# Antibody variants against the HTH-type transcriptional regulator immR

Target, immR from Eubacteriales: MNIGEIIAELRMDKNMNQEDLAAVLNISRSALANWESGNRRIDIETLVVIADYFEVSCDYLLGRTKHKYNFALENKKNVDAIMDVYETLKKYKIEKE

Starting Fv, numbered sequentially along each chain: VH: QVQLQESGPGLVKPSETLSLTCTVSGFTPEPRADHWVRQAPGKGLEWLGVIHLDESTKYNTPFTSRLTISVDTSKNQFSLKLSSVTAADTAVYYCARDYLGYFPHWGQGTLVTVSS VL: EIVLTQSPDFQSVTPKEKVTITCRASQSVKKILHWYQQKPDQSPKLLIKHASTLESGIPSRFSGSGSGTDFTLTINSLEAEDAATYYCQQATFYLSTFGQGTKLEIK

A model of the two together, with the target as the first chain:
Amino acid sequence: MNIGEIIAELRMDKNMNQEDLAAVLNISRSALANWESGNRRIDIETLVVIADYFEVSCDYLLGRTKHKYNFALENKKNVDAIMDVYETLKKYKIEKE
Amino acid sequence: QVQLQESGPGLVKPSETLSLTCTVSGFTPEPRADHWVRQAPGKGLEWLGVIHLDESTKYNTPFTSRLTISVDTSKNQFSLKLSSVTAADTAVYYCARDYLGYFPHWGQGTLVTVSS
Amino acid sequence: EIVLTQSPDFQSVTPKEKVTITCRASQSVKKILHWYQQKPDQSPKLLIKHASTLESGIPSRFSGSGSGTDFTLTINSLEAEDAATYYCQQATFYLSTFGQGTKLEIK
């Protein structure tokens, strides 16, 4: 899915129509419609605002991952702890199952 | 470089209509909308209303019956009309252009005095 | 309507001190809160957007923090030119509101 389709999916998952999300973002409904349809590109500042509103990562919005989690919203100590675990685990070959 | 400039009469009689124009030069990317904000002498900032590129408007609740914001895209201008003014409407009036709801661009402001 | 309440209303401060101004929203605005500086007889000037992002050209002594309902503007080493009135602003559902303002004066 492209970014516009991902935004529309996130919006509909929250039972919002385009007017509802446009009001939250302080934009016109037509501007949001153009972003969701791909008729207009989304600038970086807008991407971050949308990601923070839906509490998803920018990588998720860009379609680079299926994982929604937004570490930028997570407590710094928790992020540091997660990264310490990651650094330890990456010394090993880890396989699912 | 975007610039906003308010213009209009500095004195308005009670019960008449306050009318101001904001002229915009330069480019700002979408999304954007144009706002009016005022500040009574010695007081804080008071948001009045917004007009979007599609010409839809929203007004602060106390002003819904008296306020009209309009746009003239051929002149890169948007306007404020506030009817039935009283001394309480004496203020510095600012036009501002937003981006995602915050205001990086403001006019210099124009004082409008409502007096007999 | 979302009401923004700033604290303090007024503060007299010494240069080089750290200054903290708070803004409390009557309901969550997440990170959609912005800070402005206004000097006498001037237009407001954007300082901080989205709670914590410094606007281009603003000195790094200014910082913002918070999310939800409680937000803070910090000036880490006050300069004389920082004497001004500071406003927080939110713009949820097209309806912008401003805090009542915090006036900083130099002792």
């Amino acid at each position: 899915m492209n970014i516009g389709e991902i935004i529309a999916e996130l919006r509909m998952d929250k039972n919002m129509n385009q007017e509802d999300l446009a009001a939250v973002l302080n934009i016109s409904r037509s501007a949001l419609a153009n972003w969701e349809s791909g008729n207009r590109r989304i600038d970086i500042e807008t991407l971050v605002v949308i990601a923070d509103y839906f509490e998803v990562s920018c990588d998720y919005l860009l379609g680079r991952t299926k994982h929604k989690y937004n570490f930028a919203l997570e407590n710094k100590k928790n992020v540091d702890a997660i990264m310490d675990v990651y650094e330890t685990l990456k010394k090993y070959k880890i396989e699912k199952e | 470089q975007v610039q906003l400039q308010e213009s209009g009469p500095g004195l308005v009689k009670p019960s008449e209509t306050l009318s101001l124009t904001c002229t915009v030069s330069g480019f700002t990317p979408e999304p954007r909308a144009d706002h009016w904000v005022r500040q009574a002498p010695g007081k804080g900032l008071e948001w009045l209303g917004v007009i979007h590129l599609d010409e839809s408007t929203k007004y602060n609740t106390p002003f819904t019956s008296r306020l009209t914001i309009s746009v003239d895209t051929s002149k890169n201008q948007f306007s404020l009309k506030l009817s039935s003014v009283t001394a309480a409407d004496t203020a510095v009036y600012y036009c501002a252009r937003d981006y995602l709801g915050y205001f990086p661009h403001w006019g210099q402001g124009t004082l409008v005095t409502v007096s007999s | 309507e979302i009401v923004l309440t700033q604290s303090p209303d007024f503060q007299s401060v010494t240069p080089k001190e750290k200054v903290t101004i708070t803004c409390r929203a009557s309901q969550s605005v997440k990170k959609i809160l912005h800070w402005y500086q206004q000097k006498p007889d001037q237009s407001p000037k954007l300082l901080i957007k989205h709670a914590s992002t410094l606007e281009s050209g603003i000195p790094s002594r200014f910082s913002g923090s918070g999310s939800g309902t409680d937000f803070t503007l910090t000036i880490n080493s006050l300069e004389a030119e920082d004497a001004a009135t500071y406003y927080c602003q939110q713009a949820t559902f097209y309806l912008s509101t401003f805090g009542q303002g915090t006036k900083l004066e130099i002792k």

All structures and binding outcomes here are computed predictions, not measurements.

## VH P31K

Changing P to K at VH position 31 is predicted to impair binding. The proline rests against target I27 and W35, a nonpolar surface that probably suits a compact ring better than a flexible, charged chain. The variant cannot be placed reliably, and the starting design remains the baseline.

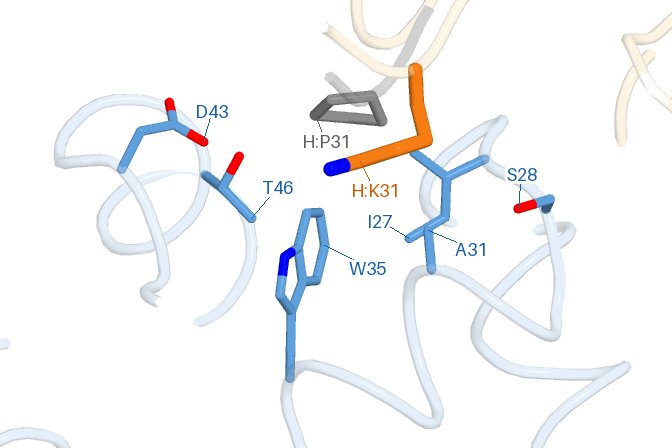
VH P31K near target I27 and W35, with the old side chain gray, the new one orange and target residues blue. Only one of the repeated predictions is pictured each time, with dashes for its possible hydrogen bonds; the text follows the consensus of the predictions, so the two can differ.

## VL K49D and H50M

In VL, K to D at position 49 with H to M at position 50 comes out far behind in the prediction. VL K49 forms a salt bridge with target E45, while VL H50 hydrogen-bonds to E45 and touches target V49. The new geometry is uncertain, but aspartate could repel the glutamate, and methionine cannot donate that hydrogen bond. Either or both may be responsible.

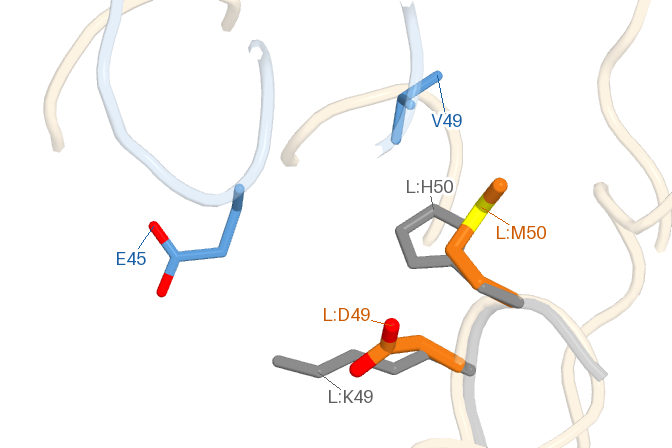
VL K49D and H50M beside target E45 and V49.

## VH Y102K and VL F93T

Y to K at VH position 102 with F to T at VL position 93 leaves predicted binding about unchanged. The lysine replaces tyrosine's hydrogen bond and packing at target E45 with a salt bridge. The threonine only grazes target A23, where phenylalanine made a backbone hydrogen bond while touching target V24. VL Y94 also loses its backbone bond to target N26. Gains and losses may cancel, and neither mutation is kept.

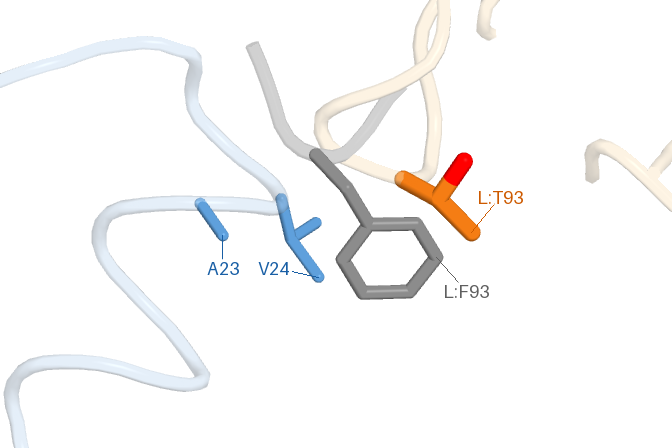
VL F93T beside target A23 and V24.

## VH P31R

P to R at VH position 31 is computed to be unfavorable. No dependable model shows where the arginine goes. Like lysine, it is long and charged and lacks proline's backbone constraint, so it may fit poorly against target I27 and W35.

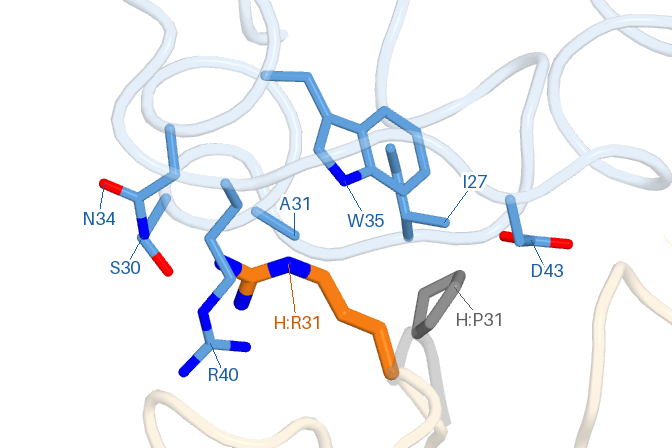
VH P31R, overlaid on the baseline pose, near target I27, W35 and R40.

## VH H52N and VL Y94M

The variant with H to N at VH position 52 and Y to M at VL position 94 is inferior by the score. VH H52 only brushes target I27 and S28, whereas VL Y94 lies against target A22, A23 and N26 and hydrogen-bonds to the I27 backbone. Methionine lacks tyrosine's ring and hydroxyl, but with two mutations and an uncertain pose, the cause stays open.

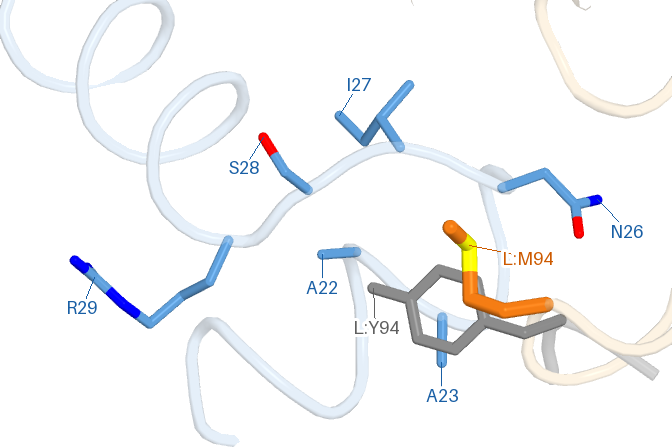
VL Y94M near target A22, A23, N26 and I27.

## VH P31A and VL H50N

P to A at VH position 31, combined with H to N at VL position 50, is predicted to weaken binding. Alanine offers target I27 and W35 less surface than proline, and asparagine may not reproduce histidine's contacts with target E45 and V49. Both are inferences, since the modelled complex is unreliable.

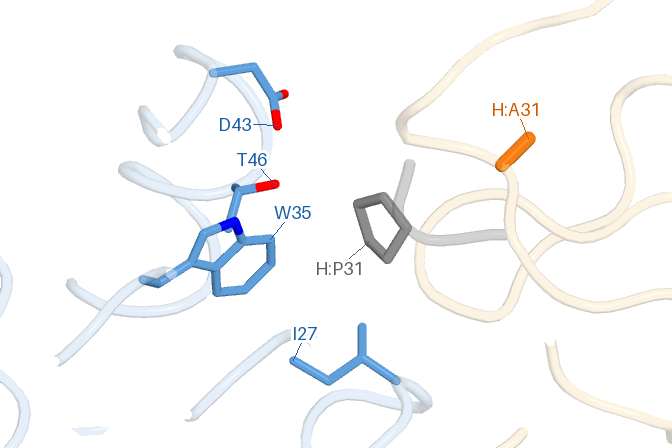
VH P31A, superimposed on the baseline pose, near target I27 and W35.

## VH L100I and VL S96V

L to I at VH position 100 with S to V at VL position 96 is predicted to improve binding. Isoleucine keeps leucine's packing against target E45 and also reaches target I27. Valine lightly touches target N26, where serine had no steady contact. VL A91 gains packing against N26, although VL Y94 loses its backbone bond to it. The two beta-branched side chains may fill this region more snugly, and both enter the baseline.

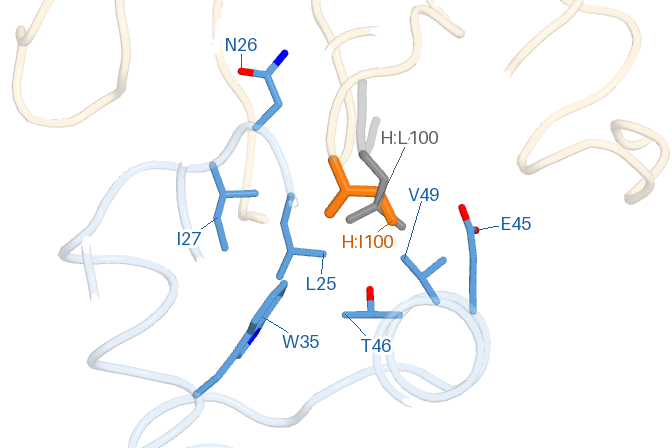
VH L100I among target I27, E45 and V49.

## VH I100S and VL H50R

I to S at VH position 100 with H to R at VL position 50 is computed to be strongly unfavorable, and yields no trustworthy pose. Serine is probably too small and polar to replace isoleucine against target I27 and E45. Arginine complements the charge of target E45, but may be too long for the site histidine occupies.

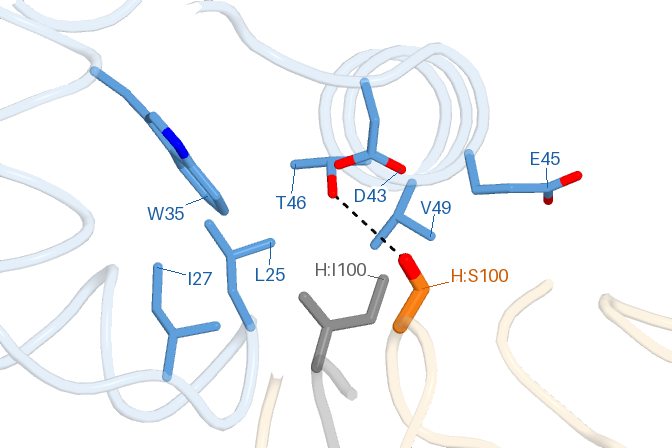
VH I100S among target I27, E45 and V49.

## VL Y94G

Y to G at VL position 94 comes out about level in the prediction. Glycine keeps a backbone hydrogen bond with target A23 but gives up tyrosine's packing and its bond to the target I27 backbone. VH H52 now meets I27, while VH I100 loses that contact and VL K49 loses packing against target E45. Despite its broad contacts, the tyrosine side chain appears dispensable here. The baseline retains it.

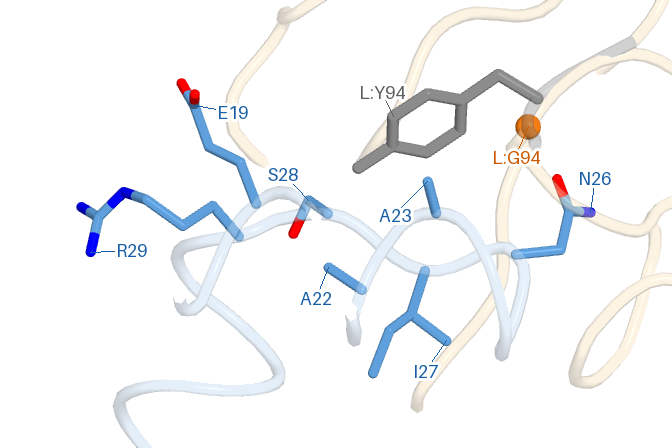
VL Y94G near target A22, A23, N26 and I27.

## VH G101F and VL F93M

G to F at VH position 101 with F to M at VL position 93 is far inferior by the score. The glycine skims target L25 and N26, so there may be no room for a ring. The VL mutation could also disturb contacts with target A23 and V24. The predicted structure is too uncertain to confirm either explanation.

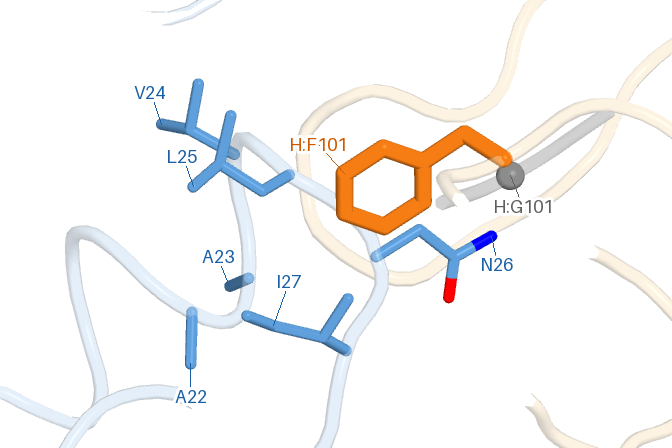
VH G101F, laid onto the baseline pose, near target L25 and N26.

## VL I32L

I to L at VL position 32 comes out ahead in the prediction and joins the baseline. Isoleucine scarcely reaches target V24, whereas leucine packs against it, probably because its branch lies farther from the backbone. VL Y94 also gains contact with target E19. In exchange, VL A91 loses its backbone bond to target N26, and VL F93 its packing against V24.

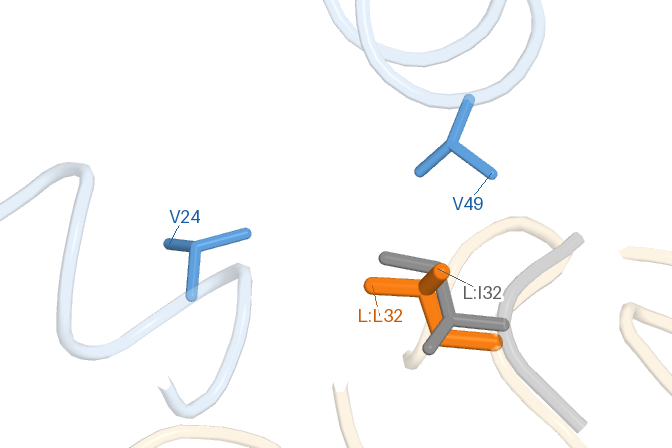
VL I32L beside target V24 and V49.

## VH E30Y and D54T

In VH, E to Y at position 30 with D to T at position 54 is predicted to weaken binding sharply. The glutamate forms a salt bridge with target R40, and the aspartate hydrogen-bonds to target S30. Removing both carboxylates plausibly costs these polar links, though the replacements cannot be located with confidence.

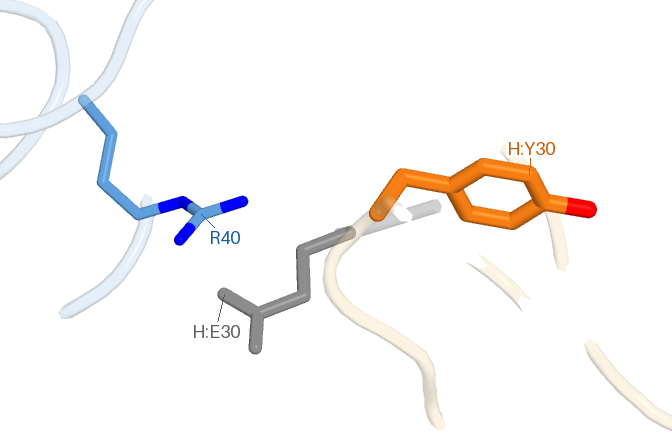
VH E30Y, overlaid on the baseline pose, beside target R40.

## VH L53D and VL F93T

L to D at VH position 53 with F to T at VL position 93 is computed to be favorable, and both are carried forward. Leucine had no steady contact, but aspartate hydrogen-bonds to target S28. Nearby, VH D54 settles against S28, and VH H52 gains hydrogen bonds to the side chain and backbone of target N26.

VL position 93 loses its backbone bond with target A23, and some contacts with target E19, V24 and R40 also go. The richer polar network plausibly outweighs these losses, although neither mutation is tested alone.

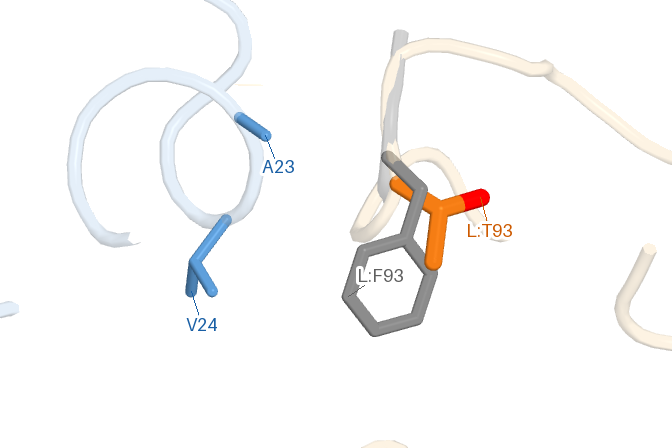
VL F93T next to target A23 and V24.

## VH S56R and VL T92A

S to R at VH position 56 with T to A at VL position 92 falls behind in the prediction. Alanine preserves the backbone hydrogen bond with target V24. Arginine, replacing a serine with no steady contact, just reaches target E19, while VH K58 loses its salt bridge to E19 and VH I100 its packing against target V49. The added charge may disturb the existing ion pair, but the VL mutation could also contribute.

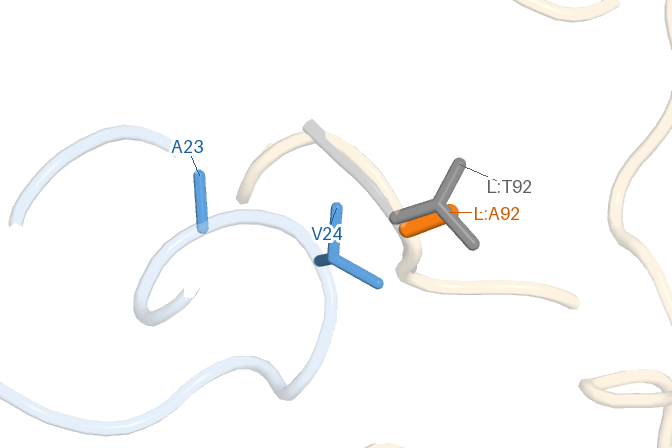
VL T92A beside target A23 and V24.

## VH H52P and D98S

In VH, H to P at position 52 with D to S at position 98 is roughly neutral by the score and is not kept. Both original residues hydrogen-bond to target N26, and neither replacement does. VL Y94 also loses contacts, while VH D54 gains packing against target S30. The contacts do not explain why these losses cost so little.

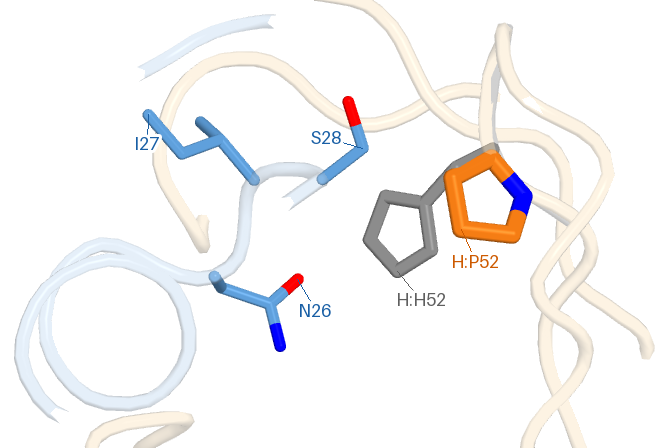
VH H52P near target N26, I27 and S28.

## The resulting design

The best design overall is far superior to the start by the score, and its interface is confidently modelled. In VH it carries L to D at position 53 and L to I at position 100. In VL it carries I to L at position 32, F to T at position 93 and S to V at position 96.

Final sequence: VH: QVQLQESGPGLVKPSETLSLTCTVSGFTPEPRADHWVRQAPGKGLEWLGVIHDDESTKYNTPFTSRLTISVDTSKNQFSLKLSSVTAADTAVYYCARDYIGYFPHWGQGTLVTVSS VL: EIVLTQSPDFQSVTPKEKVTITCRASQSVKKLLHWYQQKPDQSPKLLIKHASTLESGIPSRFSGSGSGTDFTLTINSLEAEDAATYYCQQATTYLVTFGQGTKLEIK

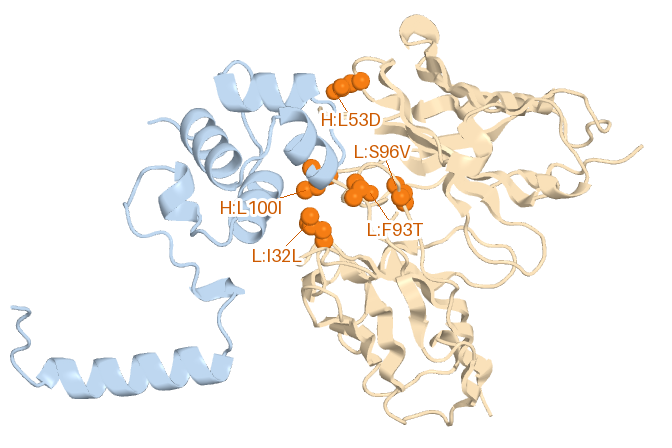
The final complex, with the target pale blue, the binder pale orange and side chains that differ from the start as orange spheres.

## What this target wants from a binder

The predictions favor well-fitted nonpolar side chains: proline at VH 31 against target I27 and W35, leucine at VL 32 near target V24, and isoleucine at VH 100, beside target E45 and V49, paired with valine at VL 96.

They also favor complementary polar partners. Target E45 pairs with VL K49 and VH Y102, with VL H50 alongside, and target D43 with VH Y99. VH E30 meets target R40, VH K58 meets target E19, and aspartates at VH 53 and 54 hydrogen-bond to target S28 and S30. The side chains of VL Y94, VH H52 and VH D98 appear less essential than their contacts suggest.

The predictions argue against long, positive side chains at VH 31. Evidence from paired mutations also cautions against an acid at VL 49, replacing VL H50, serine at VH 100, bulk at VH 101, arginine at VH 56, and removing the carboxylates at VH 30 and 54.